Q: The target is a DUF3630 domain-containing protein from Pseudomonas, and the binder is a nanobody, each numbered sequentially along the chain shown.
Target sequence: MKQLEFEKVGDINSFFPYLCVYFKGESEPFMDVGISEKGVIEFTFYPSKKNVVLSISQWEELSARAQVFLMAELRNKEFE
Starting nanobody: QVQLQESGGGLVQAGGSLRLSCAASERTFSISVMGWFRQGPGKEREFAAAIILSGGSTYYADSVKGRFTISRDNDKNTVYLQMNSLKPDDTAVYYCAAAEFGLDEDGGLRLIKKYWGQGTQVTVSS

The predicted pose of the binder on its target:
Amino acid sequence: MKQLEFEKVGDINSFFPYLCVYFKGESEPFMDVGISEKGVIEFTFYPSKKNVVLSISQWEELSARAQVFLMAELRNKEFE
Amino acid sequence: QVQLQESGGGLVQAGGSLRLSCAASERTFSISVMGWFRQGPGKEREFAAAIILSGGSTYYADSVKGRFTISRDNDKNTVYLQMNSLKPDDTAVYYCAAAEFGLDEDGGLRLIKKYWGQGTQVTVSS
Repeated sequence: MKQLEFEKVGDINSFFPYLCVYFKGESEPFMDVGISEKGVIEFTFYPSKKNVVLSISQWEELSARAQVFLMAELRNKEFE
Repeated sequence: QVQLQESGGGLVQAGGSLRLSCAASERTFSISVMGWFRQGPGKEREFAAAIILSGGSTYYADSVKGRFTISRDNDKNTVYLQMNSLKPDDTAVYYCAAAEFGLDEDGGLRLIKKYWGQGTQVTVSS
């Protein structure tokens, strides 16, 4: 079962929260979606002993969810 | 210059339904995402729903999933938010938003431009 789950997490050391991504049923995220200081989406994949395997539809879901995340977190062009 | 105009807000009893509309003033060929945000009394503006215009994929905040449905009219620059099973906690000003994304010189995905509507009040009485 490869359903993705998303959790927004605040970061006291960063201007933006990040969006943790889990495979359903796992207690640890395998990656997160972050926003750089320049307002650019960054995907960070965490080290793991096994490969992370995503389908094309899962990849498209990540991309779309990242766009929604960026839209939600950037309230204007100046990063307030 | 794109302008967004919301309509359909109002007063409704708990358990009821409302349908919000958001019309864009011009063709929005550069707009890739449209959606709805809401701001309740004493709260920060929060995401509610979004639709990716190229493929029609939809996404929802957990608080509204299963109760709200975002859709679009392919023949018009209009998106809708069908809100069912409304609760008093859904009381808010609902804002339509549209976003244009692009790549910067480094190839990074970034927000180019975001448009907001003026908002429409939804009040859910108990």
All structures and binding outcomes here are computed by a model, not measured. The first mutant carries Y59H in CDR2 and K114Y in CDR3. How does it compare with the starting design?

A: It ranks higher, so both substitutions are carried forward as the baseline. The starting design has no reliably predicted placement on the target, so there are no earlier contacts to compare. In the mutant, H59 rests against the target's E61 and A64, while Y114 lies against M71, L74, R75 and E78 and hydrogen-bonds with E78. A likely factor is that tyrosine offers an aromatic face plus a polar hydroxyl to this mixed surface, where lysine offers a charged chain. The two changes came together, so neither can be credited alone.

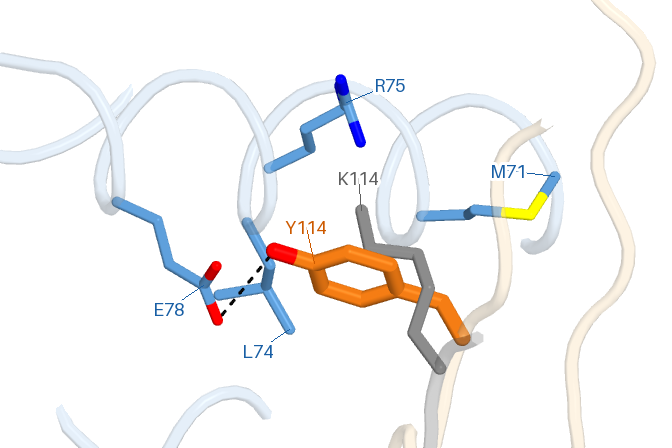
K114Y in close-up, with the old side chain gray, the new one orange, and target residues M71, L74, R75 and E78 blue. Throughout, dashed lines are the polar contacts of just the one model drawn; only those that persist from model to model count as bonds in the text.

Q: Next, D104N and I112T, both in CDR3. What happens to the baseline?

A: This mutant is predicted to be harmful, and the baseline stays. Before the change, D104 only grazes the target's V40 and I112 has no lasting contact with the target. Afterwards the model no longer gives a dependable placement for either residue. With so little contact to lose, the interface doesn't explain the drop.

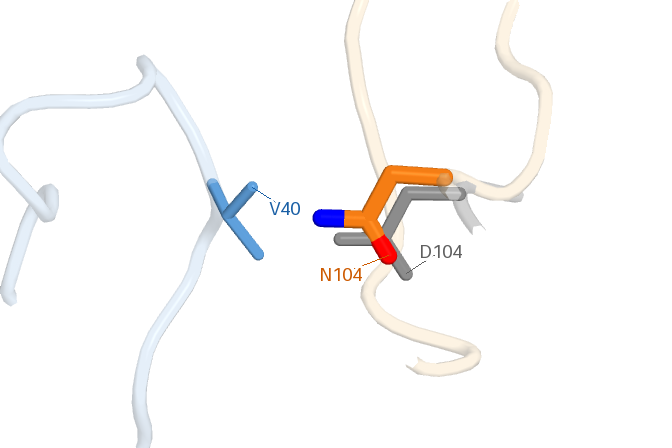
D104N in close-up, with target residue V40.

Q: What about I52G in CDR2 with R110N in CDR3?

A: It falls far behind in the prediction, and the baseline is kept. I52 sits against the target's A64, and R110 lies along V40. Both contacts disappear from the prediction along with a trustworthy pose. Glycine has no side chain to fill the space isoleucine occupied, and asparagine is shorter than arginine, so lost contact surface probably contributes. The pair doesn't show which loss matters more.

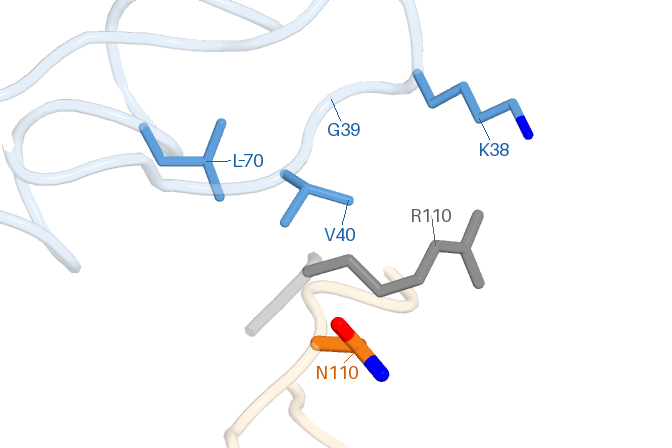
R110N laid onto the earlier design's pose, with target residues K38, G39, V40 and L70.

Q: Now three at once: I31L in CDR1, and L109M and K113D in CDR3.

A: The triple mutant is expected to enhance affinity and becomes the baseline. Only position 109 shows a change at the interface. L109 touches the target's Q67; M109 keeps that contact, adds I41, and its backbone pairs with the backbone of I41 through a hydrogen bond. Methionine's long, flexible side chain may suit this spot. Positions 31 and 113 have no steady target contact before or after, though their share in the gain can't be ruled out.

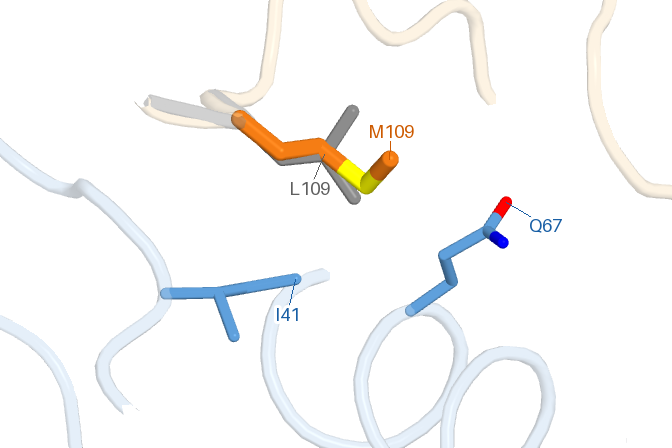
L109M in close-up, with target residues I41 and Q67.

Q: Suppose H59 goes back to tyrosine while Y114 becomes isoleucine, as H59Y + Y114I?

A: Binding is predicted to weaken greatly, so the baseline holds. H59 had been resting on the target's E61 and A64, and Y114 on L74 and R75 with a hydrogen bond to E78. None of this survives in a pose the model trusts. Isoleucine can't make a side-chain hydrogen bond, which plausibly hurts next to E78, but the effect of H59Y isn't separated from it.

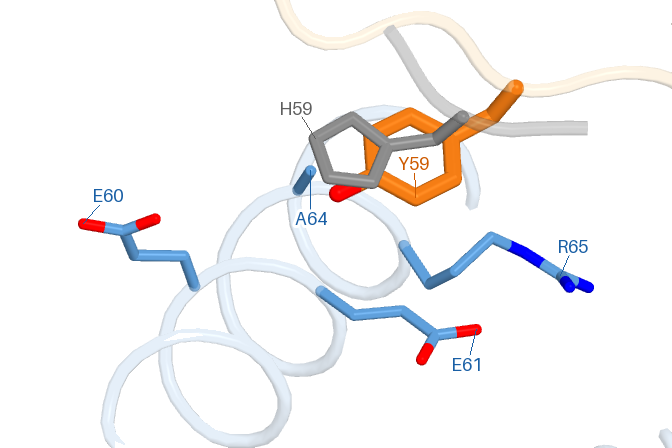
H59Y in close-up, with target residues E60, E61, A64 and R65.

Q: Y114I can also be tried with two other CDR3 substitutions, G108A and R110L. How does that mutant do?

A: It ranks far lower than the baseline, which is retained. G108 makes only slight contact with the target's V40, R110 lies against that same valine, and Y114 holds L74, R75 and E78. The mutant has no dependable pose in which to find replacements. Losing tyrosine's polar group is again a reasonable suspect, but three changes are mixed here.

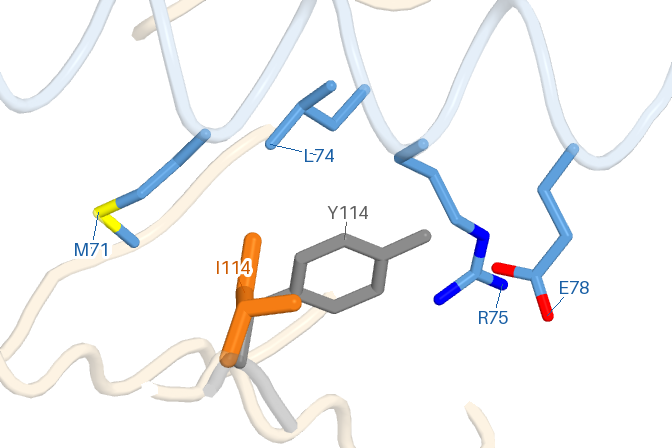
Y114I in close-up, with target residues M71, L74, R75 and E78.

Q: F101L is a single change in CDR3. Does leucine serve as well as phenylalanine?

A: No, it comes out behind in the prediction, and F101 stays in the baseline. F101 covers the target's Q67 and L70; L101 keeps Q67 but loses L70. The nanobody's W116 also loses its contact with the target's M71. Leucine is smaller and lacks the flat aromatic ring, which may be why it covers less.

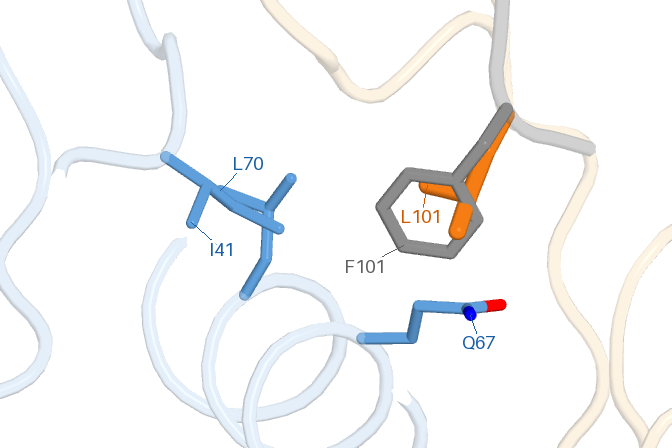
F101L in close-up, with target residues I41, Q67 and L70.

Q: L111I swaps one CDR3 side chain for another of the same size and greasiness. Does it matter?

A: It matters a great deal: the mutant ranks far higher and becomes the baseline. L111 touches the target's L70 and L74, whereas I111 touches M71 and L74. Y114 also regains contact with E78. The likely difference is shape, since isoleucine branches closer to the backbone than leucine does.

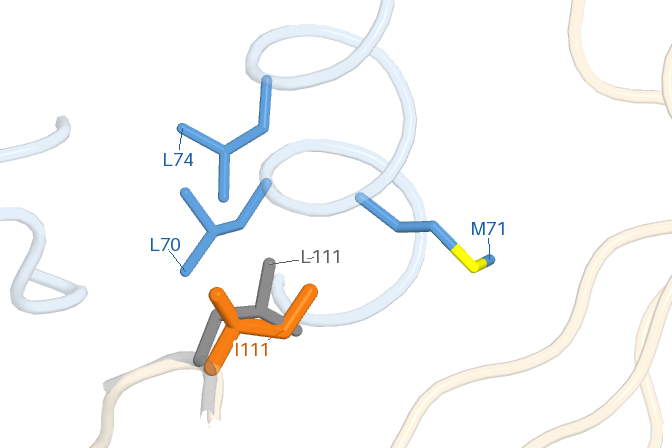
L111I in close-up, with target residues L70, M71 and L74.

Q: Back to position 101, this time with F101A.

A: This is predicted to be very harmful, so the baseline is unchanged. A101 still touches the target's Q67 but no longer reaches L70, and I111 loses M71. A new hydrogen bond between the nanobody's S32 and Q67 doesn't make up for it. Alanine is much smaller than phenylalanine, which fits the lost coverage.

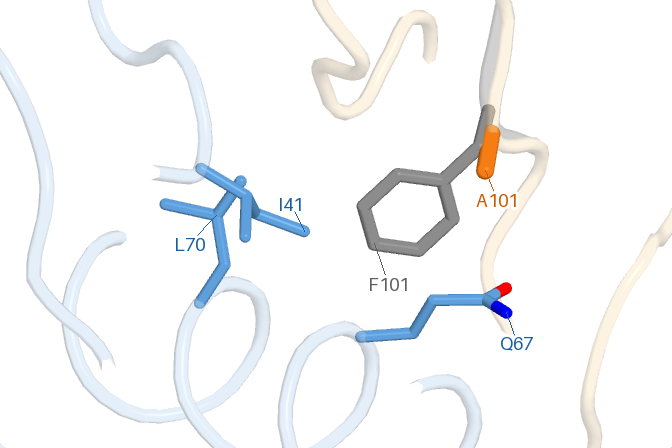
F101A in close-up, with target residues I41, Q67 and L70.

Q: Consider larger or more polar side chains in V33Y + A97L + F101Y, with position 33 in CDR1 and the others in CDR3.

A: The mutant is expected to reduce affinity sharply, and the baseline survives. V33 lightly brushes the target's Q67 and M71, A97 sits on M71, and F101 covers Q67 and L70. With all three changed, the model finds no placement it trusts. Added bulk may crowd this area, but the three effects can't be told apart.

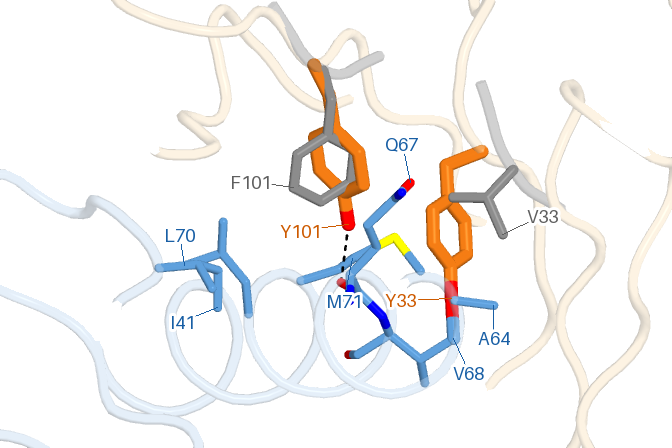
F101Y and V33Y in close-up, with target residues I41, A64, Q67, V68, L70 and M71.

Q: What do A50Y in CDR2, and G108Y and R110V in CDR3, do together?

A: They weaken predicted binding severely, even though some contacts grow, and the baseline remains. Y50 covers the target's A64 and V68, where A50 only grazed V68, and Y108 lies firmly on V40. V110, however, scarcely meets V40. Elsewhere R45 loses its hydrogen bond to the backbone of A72 and its contact with R75, and the backbone pairing between M109 and I41 is gone. The new bulk may come at the expense of these older contacts.

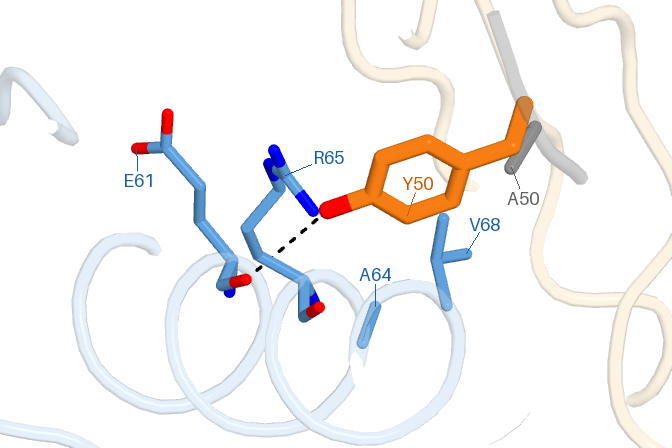
A50Y in close-up, with target residues E61, A64, R65 and V68.

Q: And I52W in CDR2 with I111R in CDR3?

A: It ranks far lower, so neither change is kept. I52 rests on the target's A64, and I111 on M71 and L74; the mutant has no reliable pose for either new residue. Putting a positive charge where isoleucine met two greasy side chains is a probable problem, though I52W could share the blame.

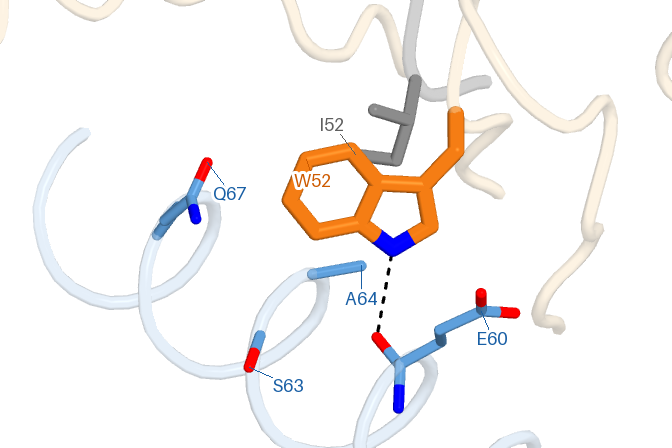
I52W in close-up, with target residues E60, S63, A64 and Q67.

Q: D104Y gives CDR3 a larger side chain near V40. Is the extra contact useful?

A: Not according to the prediction, which puts the mutant behind the baseline. D104 barely reaches the target's V40, while Y104 lies squarely against it. The contacts alone would suggest a gain, so they don't explain the result. The aspartate stays.

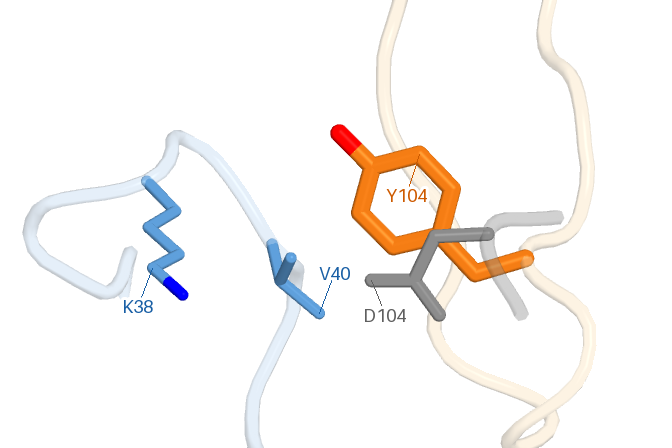
D104Y in close-up, with target residues K38 and V40.

Q: In CDR1, take S32T with V33P.

A: That pair is predicted to be strongly harmful, and the baseline carries on. S32 and V33 both touch the target's Q67 only lightly, and V33 also grazes M71. The mutant has no dependable pose. Proline restricts the backbone, which may disturb the loop, but S32T isn't tested separately.

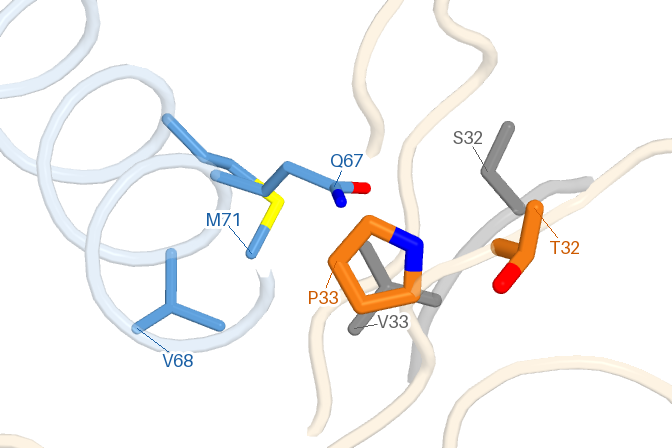
V33P and S32T in close-up, with target residues Q67, V68 and M71.

Q: Does F101M + I111F, both in CDR3, keep the greasy contacts intact?

A: Only in part, and the mutant falls far behind the unchanged baseline. M101 keeps the target's Q67 but drops L70. F111 gains ground, touching Q67, L70, M71 and L74. Meanwhile R45 loses hydrogen bonds to the backbone of A72 and to N76, while D62 no longer sits near the like-charged E5. Perhaps the larger ring at 111 costs more than its contacts repay, but F101M is a confounder.

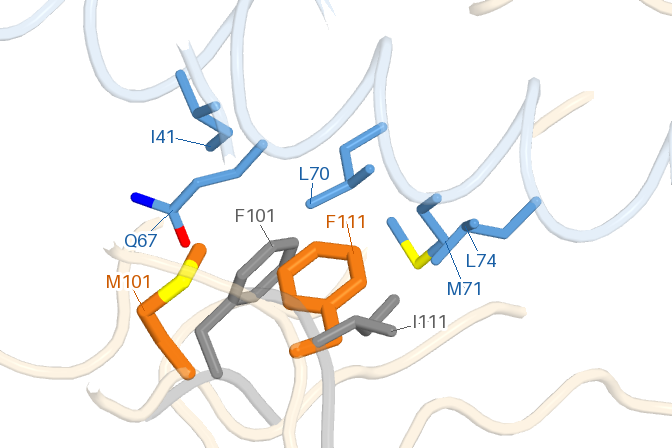
I111F and F101M in close-up, with target residues I41, Q67, L70, M71 and L74.

Q: Three CDR3 changes next: F101T, M109F and I111V.

A: Together they are expected to reduce affinity by a wide margin, leaving the baseline in place. T101 hydrogen-bonds with the target's Q67 but loses L70. F109 keeps every contact M109 had with I41 and Q67, including the backbone pairing. V111 meets L70 and L74 instead of M71 and L74, and Y114 picks up M71. Threonine's small, polar side chain is a plausible weak point, though not an isolated one.

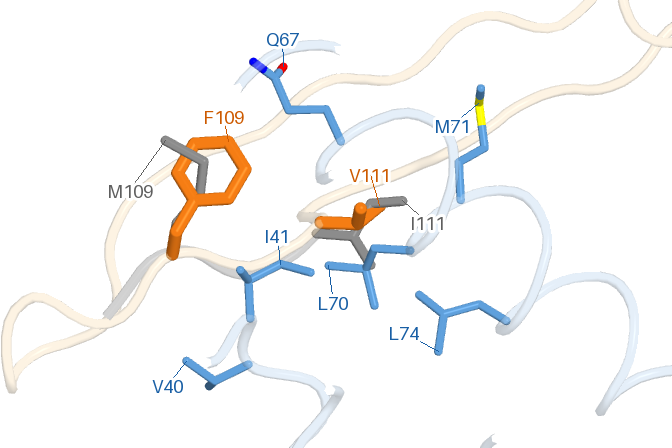
M109F and I111V in close-up, with target residues V40, I41, Q67, L70, M71 and L74.

Q: How about F101S with D104L?

A: Predicted binding is much weaker, and the baseline stands. F101's hold on the target's Q67 and L70 and D104's faint touch on V40 both vanish from any pose worth trusting. Serine is small and polar where phenylalanine is large and greasy, a likely part of the loss.

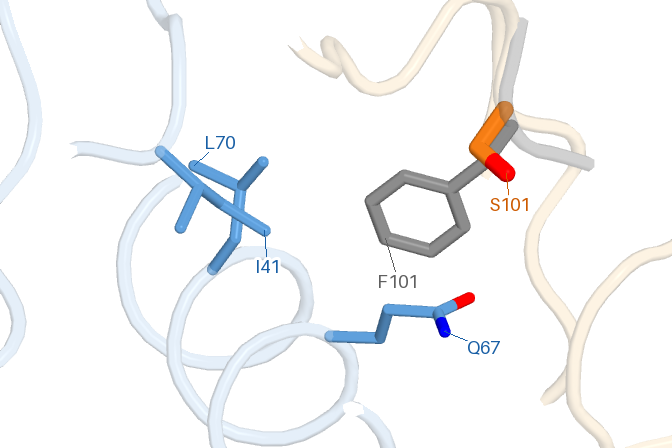
F101S in close-up, with target residues I41, Q67 and L70.

Q: H59Q changes CDR2 alone. Can glutamine stand in for histidine?

A: Apparently not: the mutant ranks far lower, and H59 is kept. Yet Q59 touches the same target residues, E61 and A64, as H59 does. The listed contacts therefore give no reason for the fall.

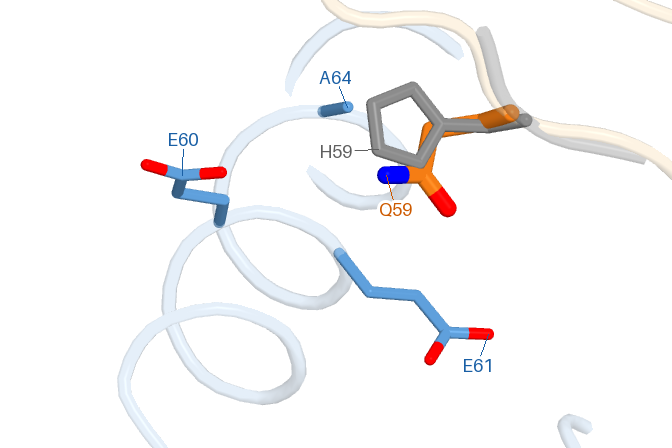
H59Q in close-up, with target residues E60, E61 and A64.

Q: Finally, V33W in CDR1, on its own.

A: It is predicted to be very harmful, so the baseline is again unchanged. V33 only skims the target's Q67 and M71, and W33 has no placement the model trusts. Tryptophan is far bulkier than valine, so crowding is a fair guess.

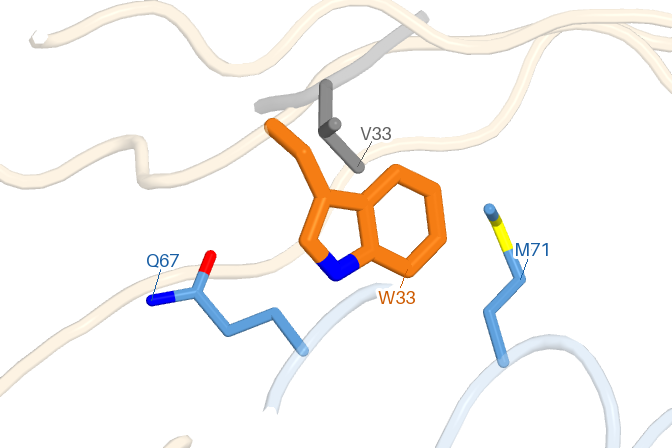
V33W in close-up, with target residues Q67 and M71.

Q: Which design is best overall, then?

A: It is the baseline that took in L111I, and it ranks far higher than the start. It carries Y59H, K114Y, I31L, L109M, K113D and L111I.
Final nanobody: QVQLQESGGGLVQAGGSLRLSCAASERTFSLSVMGWFRQGPGKEREFAAAIILSGGSTHYADSVKGRFTISRDNDKNTVYLQMNSLKPDDTAVYYCAAAEFGLDEDGGMRIIDYYWGQGTQVTVSS

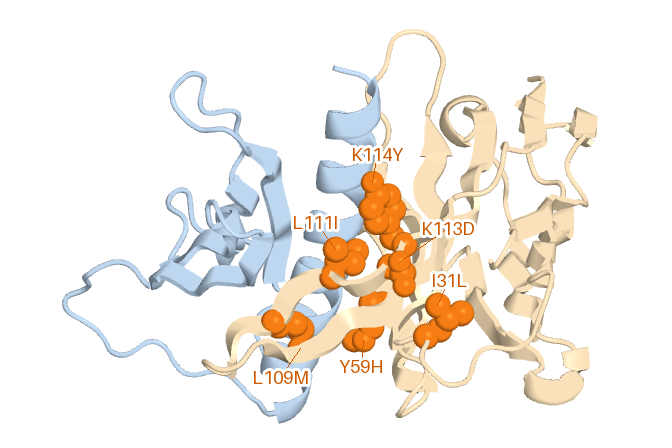
The whole final complex, with the target pale blue, the nanobody pale orange, and side chains that differ from the start as orange spheres.

Q: What does this target want from a binder?

A: The predictions favor a greasy CDR3 centre with polar contacts around it. F101 covers the target's Q67 and L70, and this position wants a large aromatic: leucine costs something and alanine far more, while every other replacement fails in company. I111 meets M71 and L74, where isoleucine clearly beats leucine; arginine, phenylalanine and valine appear only in losing combinations. M109 reaches I41 and Q67, but its benefit is not isolated.

At the edge, Y114 combines contact with L74, R75 and E78 with hydrogen bonding, so an aromatic with a polar group looks suitable. In CDR2, H59 is favored over glutamine for reasons the contacts don't show, and I52 adds contact with A64. The framework helps too: R45 hydrogen-bonds with the backbone of A72 and with N76, E44 forms a salt bridge with K8, and F37, F47 and W116 add greasy contact.

What to avoid is shrinking F101, putting tryptophan at V33, or assuming that more contact means better binding. D104Y gains contact and still ranks lower. Changes at A50, A97, G108 and R110 also accompany losses, but only alongside other substitutions, so caution there is sensible rather than proven.